A loop tyrosine, lying near a proline-rich stretch and a helical phenylalanine, is the landmark of this site. The target is the disintegrin domain of human ADAMTS10 (a disintegrin and metalloproteinase with thrombospondin motifs 10), and the design is a 90-residue helical minibinder.

Target sequence: QDFVYPTVAPGQAYDADEQCRFQHGVKSRQCKYGEVCSELWCLSKSNRCITNSIPAAEGTLCQTHTIDKGWCYKRVCVPFGSRPEGV

Starting binder: DVQEFYNLFAFIANQIESFRDMMKRKGIPEKEIKRIIDRFKRRPYKIFNKFNKLLKDGKLSKDKLENSLRQQKKLLKNLFIEMSEYAALQ

A model of the two together, with the target as the first chain:
């Protein structure tokens, strides 16, 4: 029992801005285009919003028109307290 | 710290699996998906396994922890570059 396991989901350890900064450097941030859980859009080094079509990490905070506060689960924004499987 | 290393690895693993799922959705053959994913996993998982051995053996120094974090962050950046290049070719 000498390991330390991750204590939070990856998108809770690194928010969308930090995920973008891993990809594009310290000046990057999330661009608020579309649903973050389906595709993460980031400010490139040339100051344009781009995506590589990969969603934000599991557990990333998200919002839709019907969900005020949620987290990404399998590319879908689910409300806090909901079942992970969407049921 | 050690928790940061495990959080970073969980993020890397999640990004690799997300890329696998994206390739599946685009209809890329499973044999090609497996080849690419196995290549992406090789170095980050090797660093993870070495880190776990050092921790388990009580040989993880502050310098080794910081070096392992630095190596994983560099690999993550390179992984995103490779993912973007692959996506542009498809």
């Amino acid at each position: 029992q000498d390991f330390v396991y991750p204590t939070v989901a990856p998108g809770q350890a690194y928010d969308a801005d930090e995920q973008c900064r891993f990809q594009h450097g310290v000046k990057s941030r999330q661009c608020k285009y579309g649903e973050v859980c389906s595709e993460l859009w980031c400010l490139s080094k040339s100051n344009r919003c781009i995506t590589n079509s990969i969603p934000a990490a599991e557990g990333t905070l998200c919002q839709t028109h019907t969900i005020d506060k949620g987290w990404c689960y399998k590319r879908v924004c689910v409300p806090f307290g909901s079942r992970p499987e969407g049921v | 710290d050690v928790q940061e290393f495990y959080n970073l690895f969980a993020f890397i693993a999640n990004q690799i699996e997300s890329f696998r799922d994206m390739m599946k959705r685009k209809g890329i053959p499973e044999k090609e998906i497996k080849r690419i994913i196995d290549r992406f996993k090789r170095r980050p998982y090797k660093i993870f396994n070495k880190f776990n051995k050092l921790l388990k053996d009580g040989k993880l120094s502050k310098d080794k922890l910081e070096n392992s974090l630095r190596q994983q962050k560099k690999l993550l950046k390179n992984l995103f570059i490779e993912m973007s290049e692959y996506a542009a070719l498809q």

All structures and binding outcomes here are computational estimates, and none has been measured.

That tyrosine, target Tyr14, meets Asn7, Leu8 and Phe11 of binder helix 1, which runs along the site from target Val4 to Arg75. Binder helix 2 touches target Phe3, and helix 3 covers target Phe22 and Gln23. Each variant is built on the best design so far, called the template, and compared with it.

## Variant 1

Asn7His + Ala10Pro + Asn14Gln + Gln15Arg alters helix 1. Asn7 lies against target Ala13 and Tyr14, Ala10 against target Pro6, and Asn14 against target Pro10, Ala57 and Glu58. Gln15 only grazes the target.

The set is predicted to destabilize the complex. Binder Gln14 keeps the old contacts and Arg15 hydrogen-bonds to the target's Pro55 backbone, but the new proline makes little contact. Lacking a backbone NH, it may distort the helix, although its effect is not isolated.

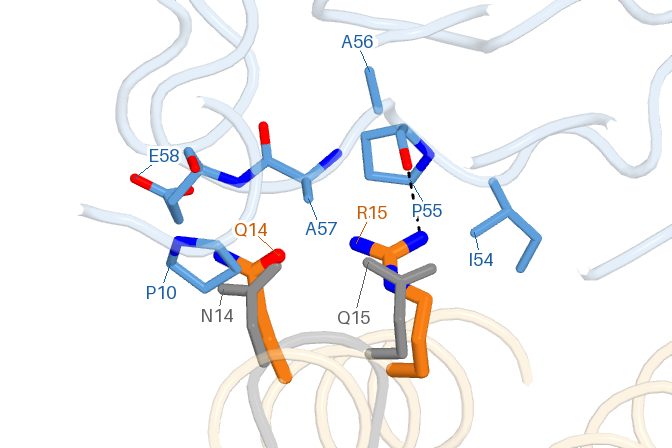
Asn14Gln + Gln15Arg near target Pro10, Pro55, Ala57 and Glu58, with old side chains gray, new ones orange and target residues blue. In every panel, a dashed line is a polar contact in that particular model; the text follows the consensus of the predictions, so the two can differ.

## Variant 2

Arg42Lys exchanges positive side chains at a helix 2 position that has no lasting contact with the target.

Predicted stability is essentially unchanged, and the template stays. Lysine does not engage the target either, so this conservative exchange probably has little to act on.

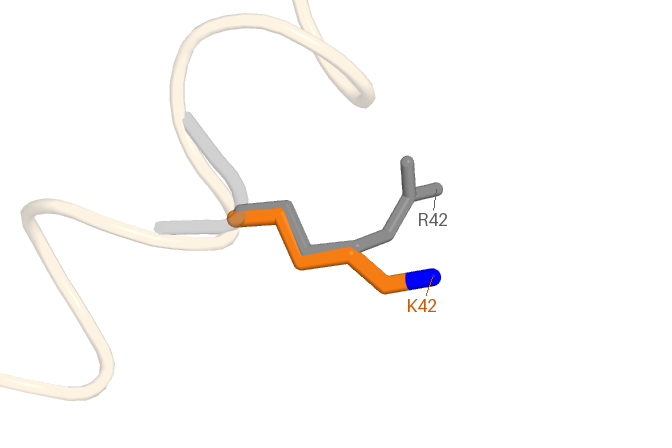
Arg42Lys, with no target residue near enough to show.

## Variant 3

In helix 3, Leu76Met replaces a leucine resting on target Phe22.

The substitution is predicted neither to stabilize nor to destabilize the complex, and is not kept. Methionine rests on the same ring, suggesting that either hydrophobic shape can cover it.

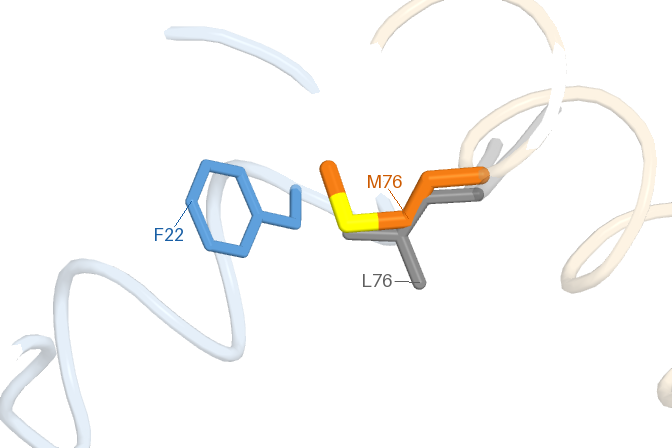
Leu76Met beside target Phe22.

## Variant 4

Asn52Gln lengthens an amide side chain in binder helix 2 that touches target Phe3.

The modelled complex is about as stable as before, so asparagine remains. Glutamine gives up steady contact with that ring, which implies that the original contact contributes little.

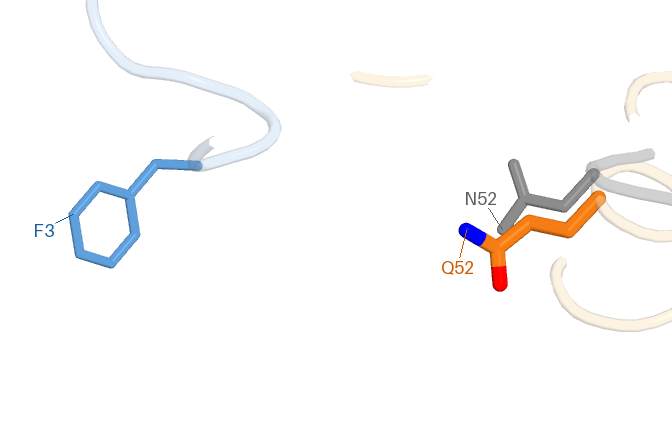
Binder Asn52Gln near target Phe3.

## Variant 5

Gln3Leu puts a hydrophobic residue near the start of helix 1, where glutamine hydrogen-bonds to the backbone of target Tyr5.

This is predicted to stabilize the complex greatly, and the variant becomes the template. Leucine itself finds no steady partner. Elsewhere, binder Glu4 gains a backbone hydrogen bond to target Tyr14, binder Gln15 bonds to the target's Pro55 backbone, and binder Met22 meets target Ser53. Local contacts do not explain the gain; perhaps removing the glutamine lets the helix settle better.

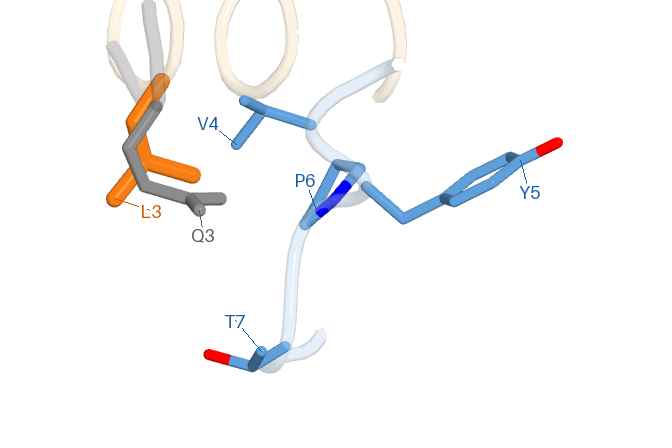
Gln3Leu beside target Val4, Tyr5, Pro6 and Thr7.

## Variant 6

Asn7His, now alone, places a ring where asparagine touches target Ala13 and Tyr14.

The predicted effect is neutral, and the template is retained. Histidine keeps those neighbors and adds target Pro6 and Val8. The space evidently accepts a ring, but wider contact need not mean greater stability.

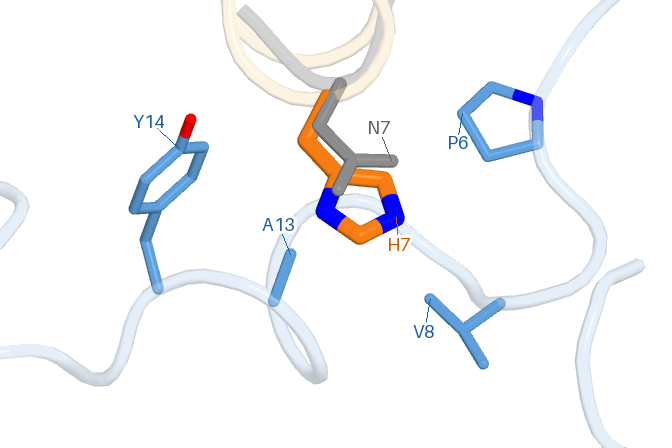
Asn7His among target Pro6, Val8, Ala13 and Tyr14.

## Variant 7

Leu8Met + Phe19Met + Arg25Trp + Lys26Tyr spans helix 1. Leu8 touches target Phe22 and bonds through its backbone to target Tyr14. Phe19 lies on target Ile54, Arg25 sits by the like-charged target Arg75, and Lys26 brushes target Ser53.

Severe destabilization is predicted. The binder can no longer be placed reliably, so new contacts cannot be read. Disturbed hydrophobic packing and the bulky new rings are both possible causes.

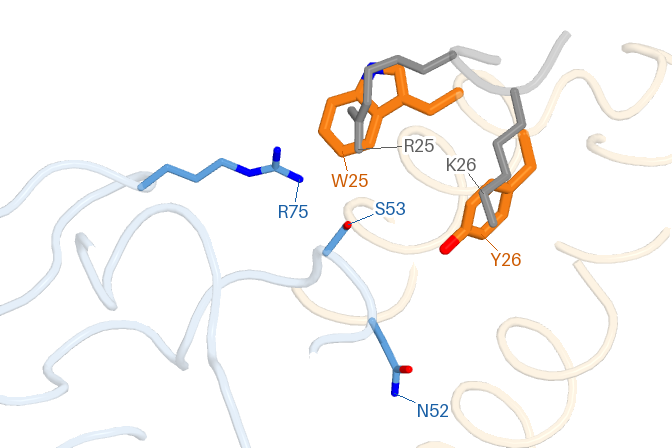
Arg25Trp + Lys26Tyr near target Asn52, Ser53 and Arg75, with the old binder superimposed on the new pose.

## Variant 8

Tyr6Phe removes the hydroxyl from a helix 1 ring lying against target Phe3 and Pro6.

Computed stability hardly moves, and tyrosine stays. Phenylalanine has the same partners, so the ring seems to matter more than the hydroxyl in this template.

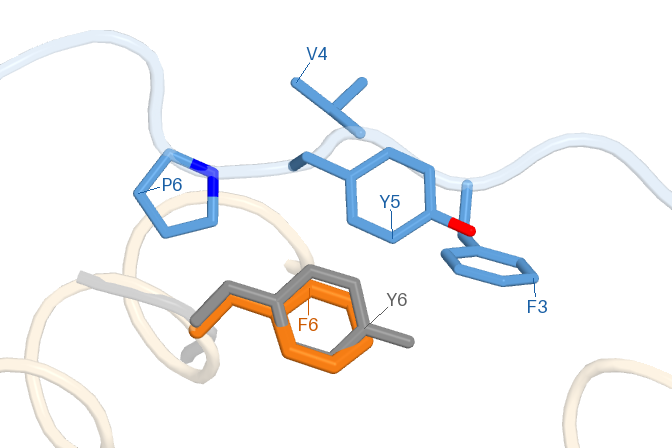
Tyr6Phe beside target Phe3, Val4, Tyr5 and Pro6.

## Variant 9

Ala88Ser adds a hydroxyl near the end of helix 3, where alanine touches target Asn52.

No appreciable change in stability is predicted, and the substitution is dropped. Serine preserves the contact, as might be expected of a similarly small residue beside a polar partner.

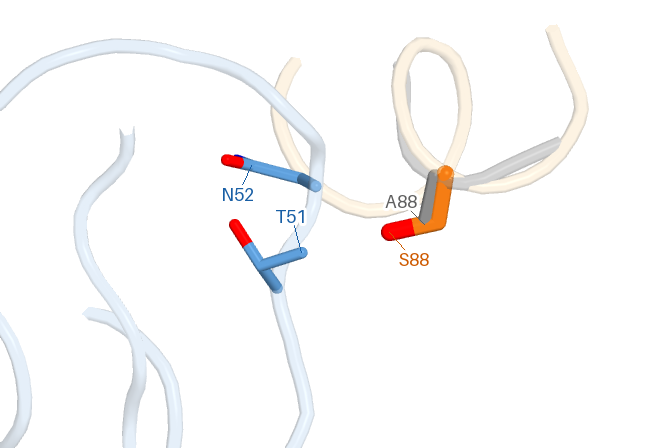
Ala88Ser near target Thr51 and Asn52.

## Variant 10

Ala10Lys introduces a long, charged side chain into helix 1, where alanine only skims target Pro6 and Pro10.

Lysine is predicted to stabilize the complex and joins the template. It hydrogen-bonds to target Thr7 and the Val8 backbone, and lies along target Val8 and Pro10. It probably helps by reaching a loop that alanine scarcely meets, though the hydrogen bonds and the packing cannot be weighed separately here.

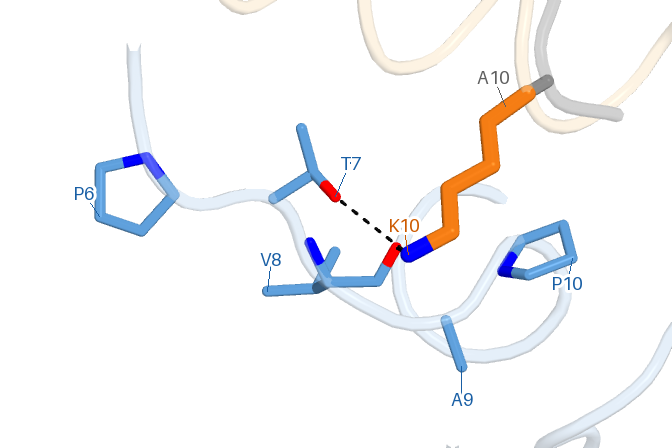
Ala10Lys alongside target Pro6, Thr7, Val8, Ala9 and Pro10.

## Variant 11

Phe19Glu + Asp21Trp + Lys56Ser + Leu76Glu involves all three helices. Phe19 and Leu76 cover target Ile54 and Phe22, respectively, while Asp21 grazes target Arg75. Lys56 forms a salt bridge with target Asp2 and touches target Val4.

The combination is predicted to destabilize the complex greatly, and no dependable binding arrangement emerges. Carboxylates are costly to bury against hydrophobic surfaces, which offers one explanation. Removing the salt bridge or adding tryptophan may also contribute.

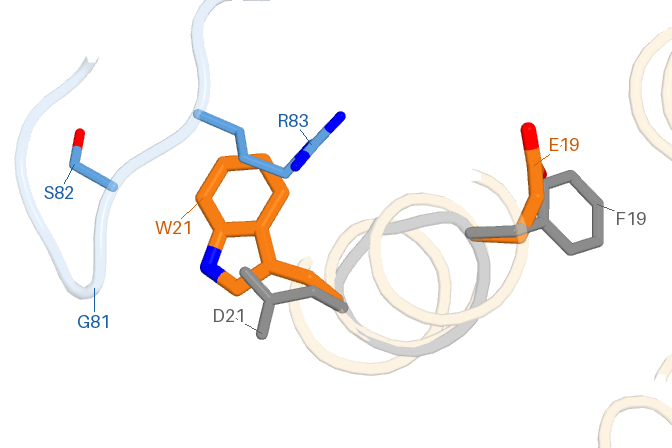
Phe19Glu + Asp21Trp with target Gly81, Ser82 and Arg83, the old binder overlaid on the new pose.

## Variant 12

In Lys10His + Lys26His + Phe48Tyr + Lys56His, the outgoing Lys10 bonds to target Thr7 and Val8, and Lys26 has no regular partner. On helix 2, Phe48 touches target Gln1 and Phe3, and Lys56 pairs with target Asp2.

Together these substitutions are expected to destabilize the complex. His10 retains only target Pro10, Tyr48 just brushes target Phe3, and His56 trades the salt bridge for contact with that ring. Lost contacts at binder positions 10, 48 or 56 could each be responsible.

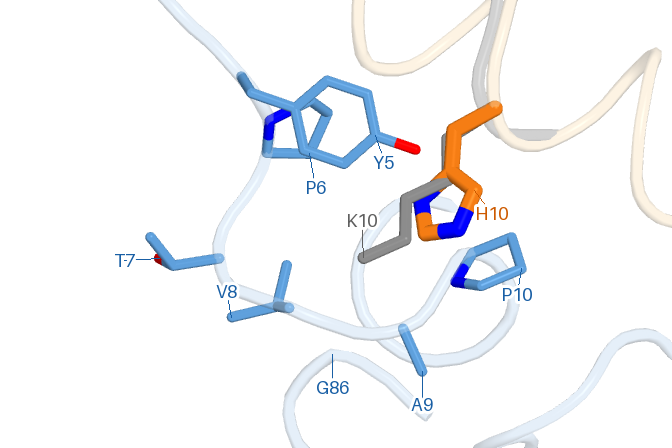
Lys10His near the target's Tyr5 to Pro10 stretch and Gly86.

## Variant 13

Ser18Trp enlarges a small helix 1 residue that sits against target Pro55.

The prediction is a strongly destabilized complex. Tryptophan reaches target Ser53, Ile54, Pro55 and Arg75, and its backbone bonds to that arginine, but the whole binder shifts and its Tyr6 leaves target Val4. The indole probably needs more room than the original arrangement allows.

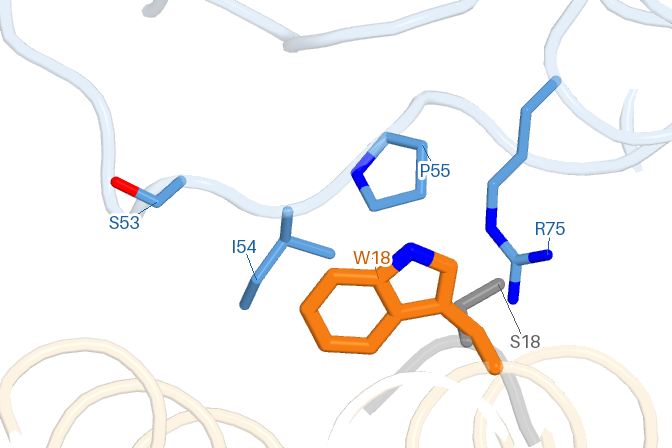
Ser18Trp among target Ser53, Ile54, Pro55 and Arg75.

## Variant 14

Val2Tyr + Phe9Met + Lys10Met + Lys56Met changes residues facing the target's N-terminal stretch. Val2 touches target Tyr5, and Phe9 target Gln1 and Phe3. Lys10 bonds to target Thr7 and Val8, and Lys56 pairs with target Asp2.

This set is predicted to destabilize the complex sharply. Binder Tyr2 and Met56 make no lasting contact, while Met9 and Met10 both touch target Phe3. Losing hold of the loop and the salt bridge may explain the result, but no single substitution can be blamed.

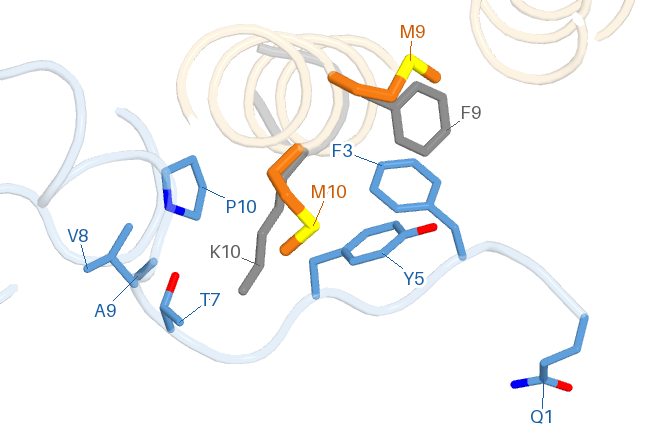
Phe9Met + Lys10Met near target Gln1, Phe3, Tyr5, Thr7, Val8 and Pro10.

## Variant 15

Asn7His + Phe48Tyr + Phe51Val + Met83Ile reaches across the bundle. Asn7 meets target Ala13 and Tyr14, and Phe48 target Gln1 and Phe3. Phe51 in helix 2 has no steady target partner, and Met83 in helix 3 grazes target Asn52.

The group is predicted to stabilize the complex slightly, and all four substitutions enter the template. His7 adds target Pro6, Tyr48 moves to target Tyr5, and Ile83 settles on target Asn52 and Ile54. Better packing is a plausible cause. Asn7His alone is neutral in an earlier template, so the gain may depend on the others or on the combination.

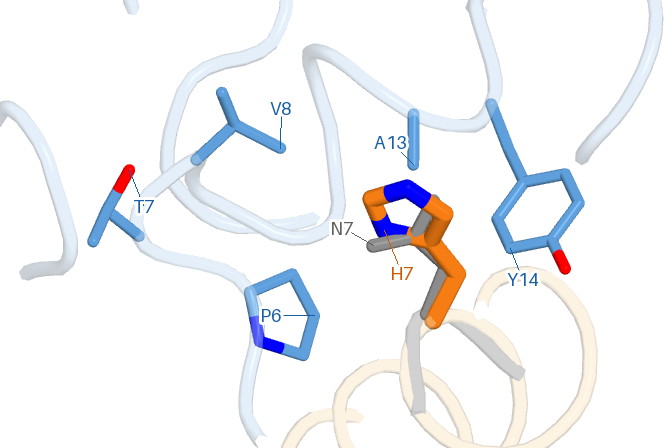
Asn7His beside target Pro6, Thr7, Val8, Ala13 and Tyr14.

## Variant 16

Asn14Met replaces a helix 1 amide that nestles against target Pro10, Ala57 and Glu58 and hydrogen-bonds to the Glu58 backbone.

Methionine is predicted to destabilize the complex. It still touches target Pro10 and Glu58, but the hydrogen bond and the contact with target Ala57 are gone. This spot appears to prefer a polar group that can satisfy the target's backbone.

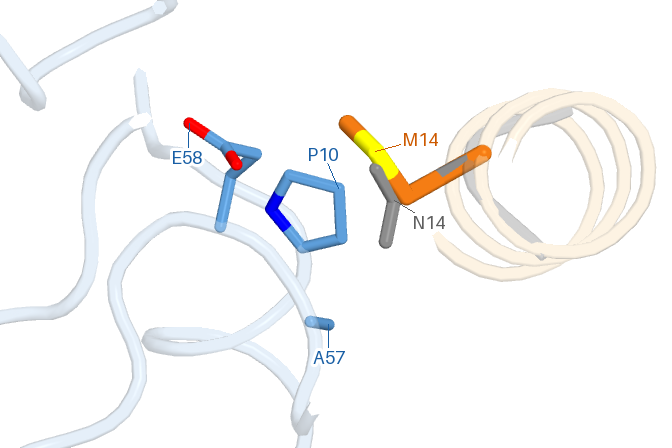
Asn14Met near target Pro10, Ala57 and Glu58.

## Variant 17

Lys10Val shortens a side chain that now lies on target Tyr5 and Pro6 and bonds to the backbones of target Pro6, Val8 and Gly86.

Predicted stability stays about level, and the template keeps lysine. Valine makes none of those bonds but fits against target Pro6 and Pro10. Hydrophobic contact with the prolines may compensate, as may a regained salt bridge between binder Lys56 and target Asp2.

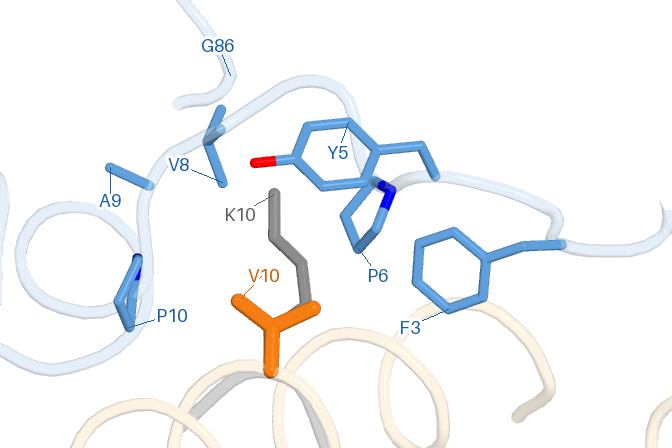
Lys10Val among target Tyr5, Pro6, Val8, Pro10 and Gly86.

## Variant 18

His7Asn + Lys10Ala + Pro44Leu + Lys73Phe combines two reversions with changes in helices 2 and 3. His7 touches target Pro6, Ala13 and Tyr14, and Lys10 bonds to the target's loop backbone. Binder Pro44 and Lys73 make no sustained target contact.

A large destabilization is predicted. Asn7 keeps histidine's partners, Ala10 touches target Tyr5 and Pro6 without lysine's bonds, and the binder shifts position. Alanine may be too small, although the substitutions outside the interface could also disturb the bundle.

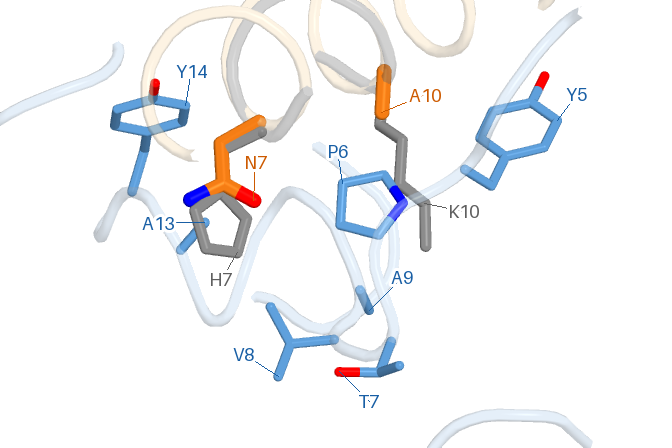
His7Asn + Lys10Ala near target Tyr5, Pro6, Val8, Ala13 and Tyr14.

## Variant 19

Leu3Gly removes a helix 1 side chain that, in this template, rests on target Pro6.

The complex is predicted to be about equally stable, so leucine is retained. Glycine has no steady contact. This supports the idea that Gln3Leu helps mainly by removing glutamine.

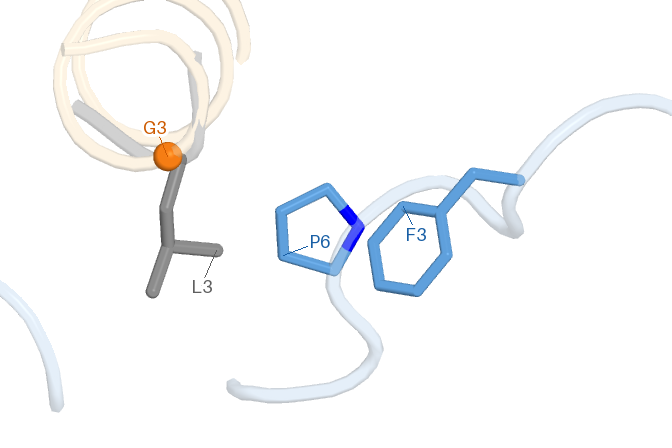
Leu3Gly near target Phe3 and Pro6.

## What the target asks of a binder

The best design is variant 15, carrying Gln3Leu + Asn7His + Ala10Lys + Phe48Tyr + Phe51Val + Met83Ile. Its interface is modelled with confidence, and its complex is predicted to be far more stable than the starting one.

Final binder: DVLEFYHLFKFIANQIESFRDMMKRKGIPEKEIKRIIDRFKRRPYKIYNKVNKLLKDGKLSKDKLENSLRQQKKLLKNLFIEISEYAALQ

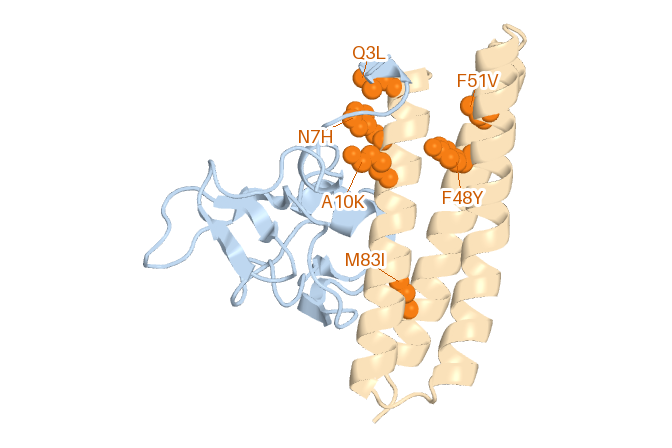
The final complex, with the target pale blue, the binder pale orange and side chains that differ from the start shown as orange spheres.

The predictions favor an interface carried by binder helix 1. An aromatic ring at position 6 and histidine or asparagine at 7 line the target's N-terminal loop. Binder Leu8 and Phe11 cover target Tyr14 and Phe22, although the case for Phe11 rests on contacts alone. Binder position 14 favors asparagine, bonded to the target's Glu58 backbone, over methionine. At binder position 10, lysine outperforms alanine and valine matches lysine, while position 3 does well with leucine or glycine.

Helix 3 adds hydrophobic support, with leucine or methionine at binder position 76 and phenylalanine at 80 over target Phe22, and binder Ile83 beside target Ile54.

The predictions argue against glutamine at binder position 3 and against replacing the small Ser18 with something as bulky as tryptophan. Less certainly, because the evidence comes from grouped substitutions, they also disfavor proline within helix 1 and acidic side chains facing target Ile54 and Phe22.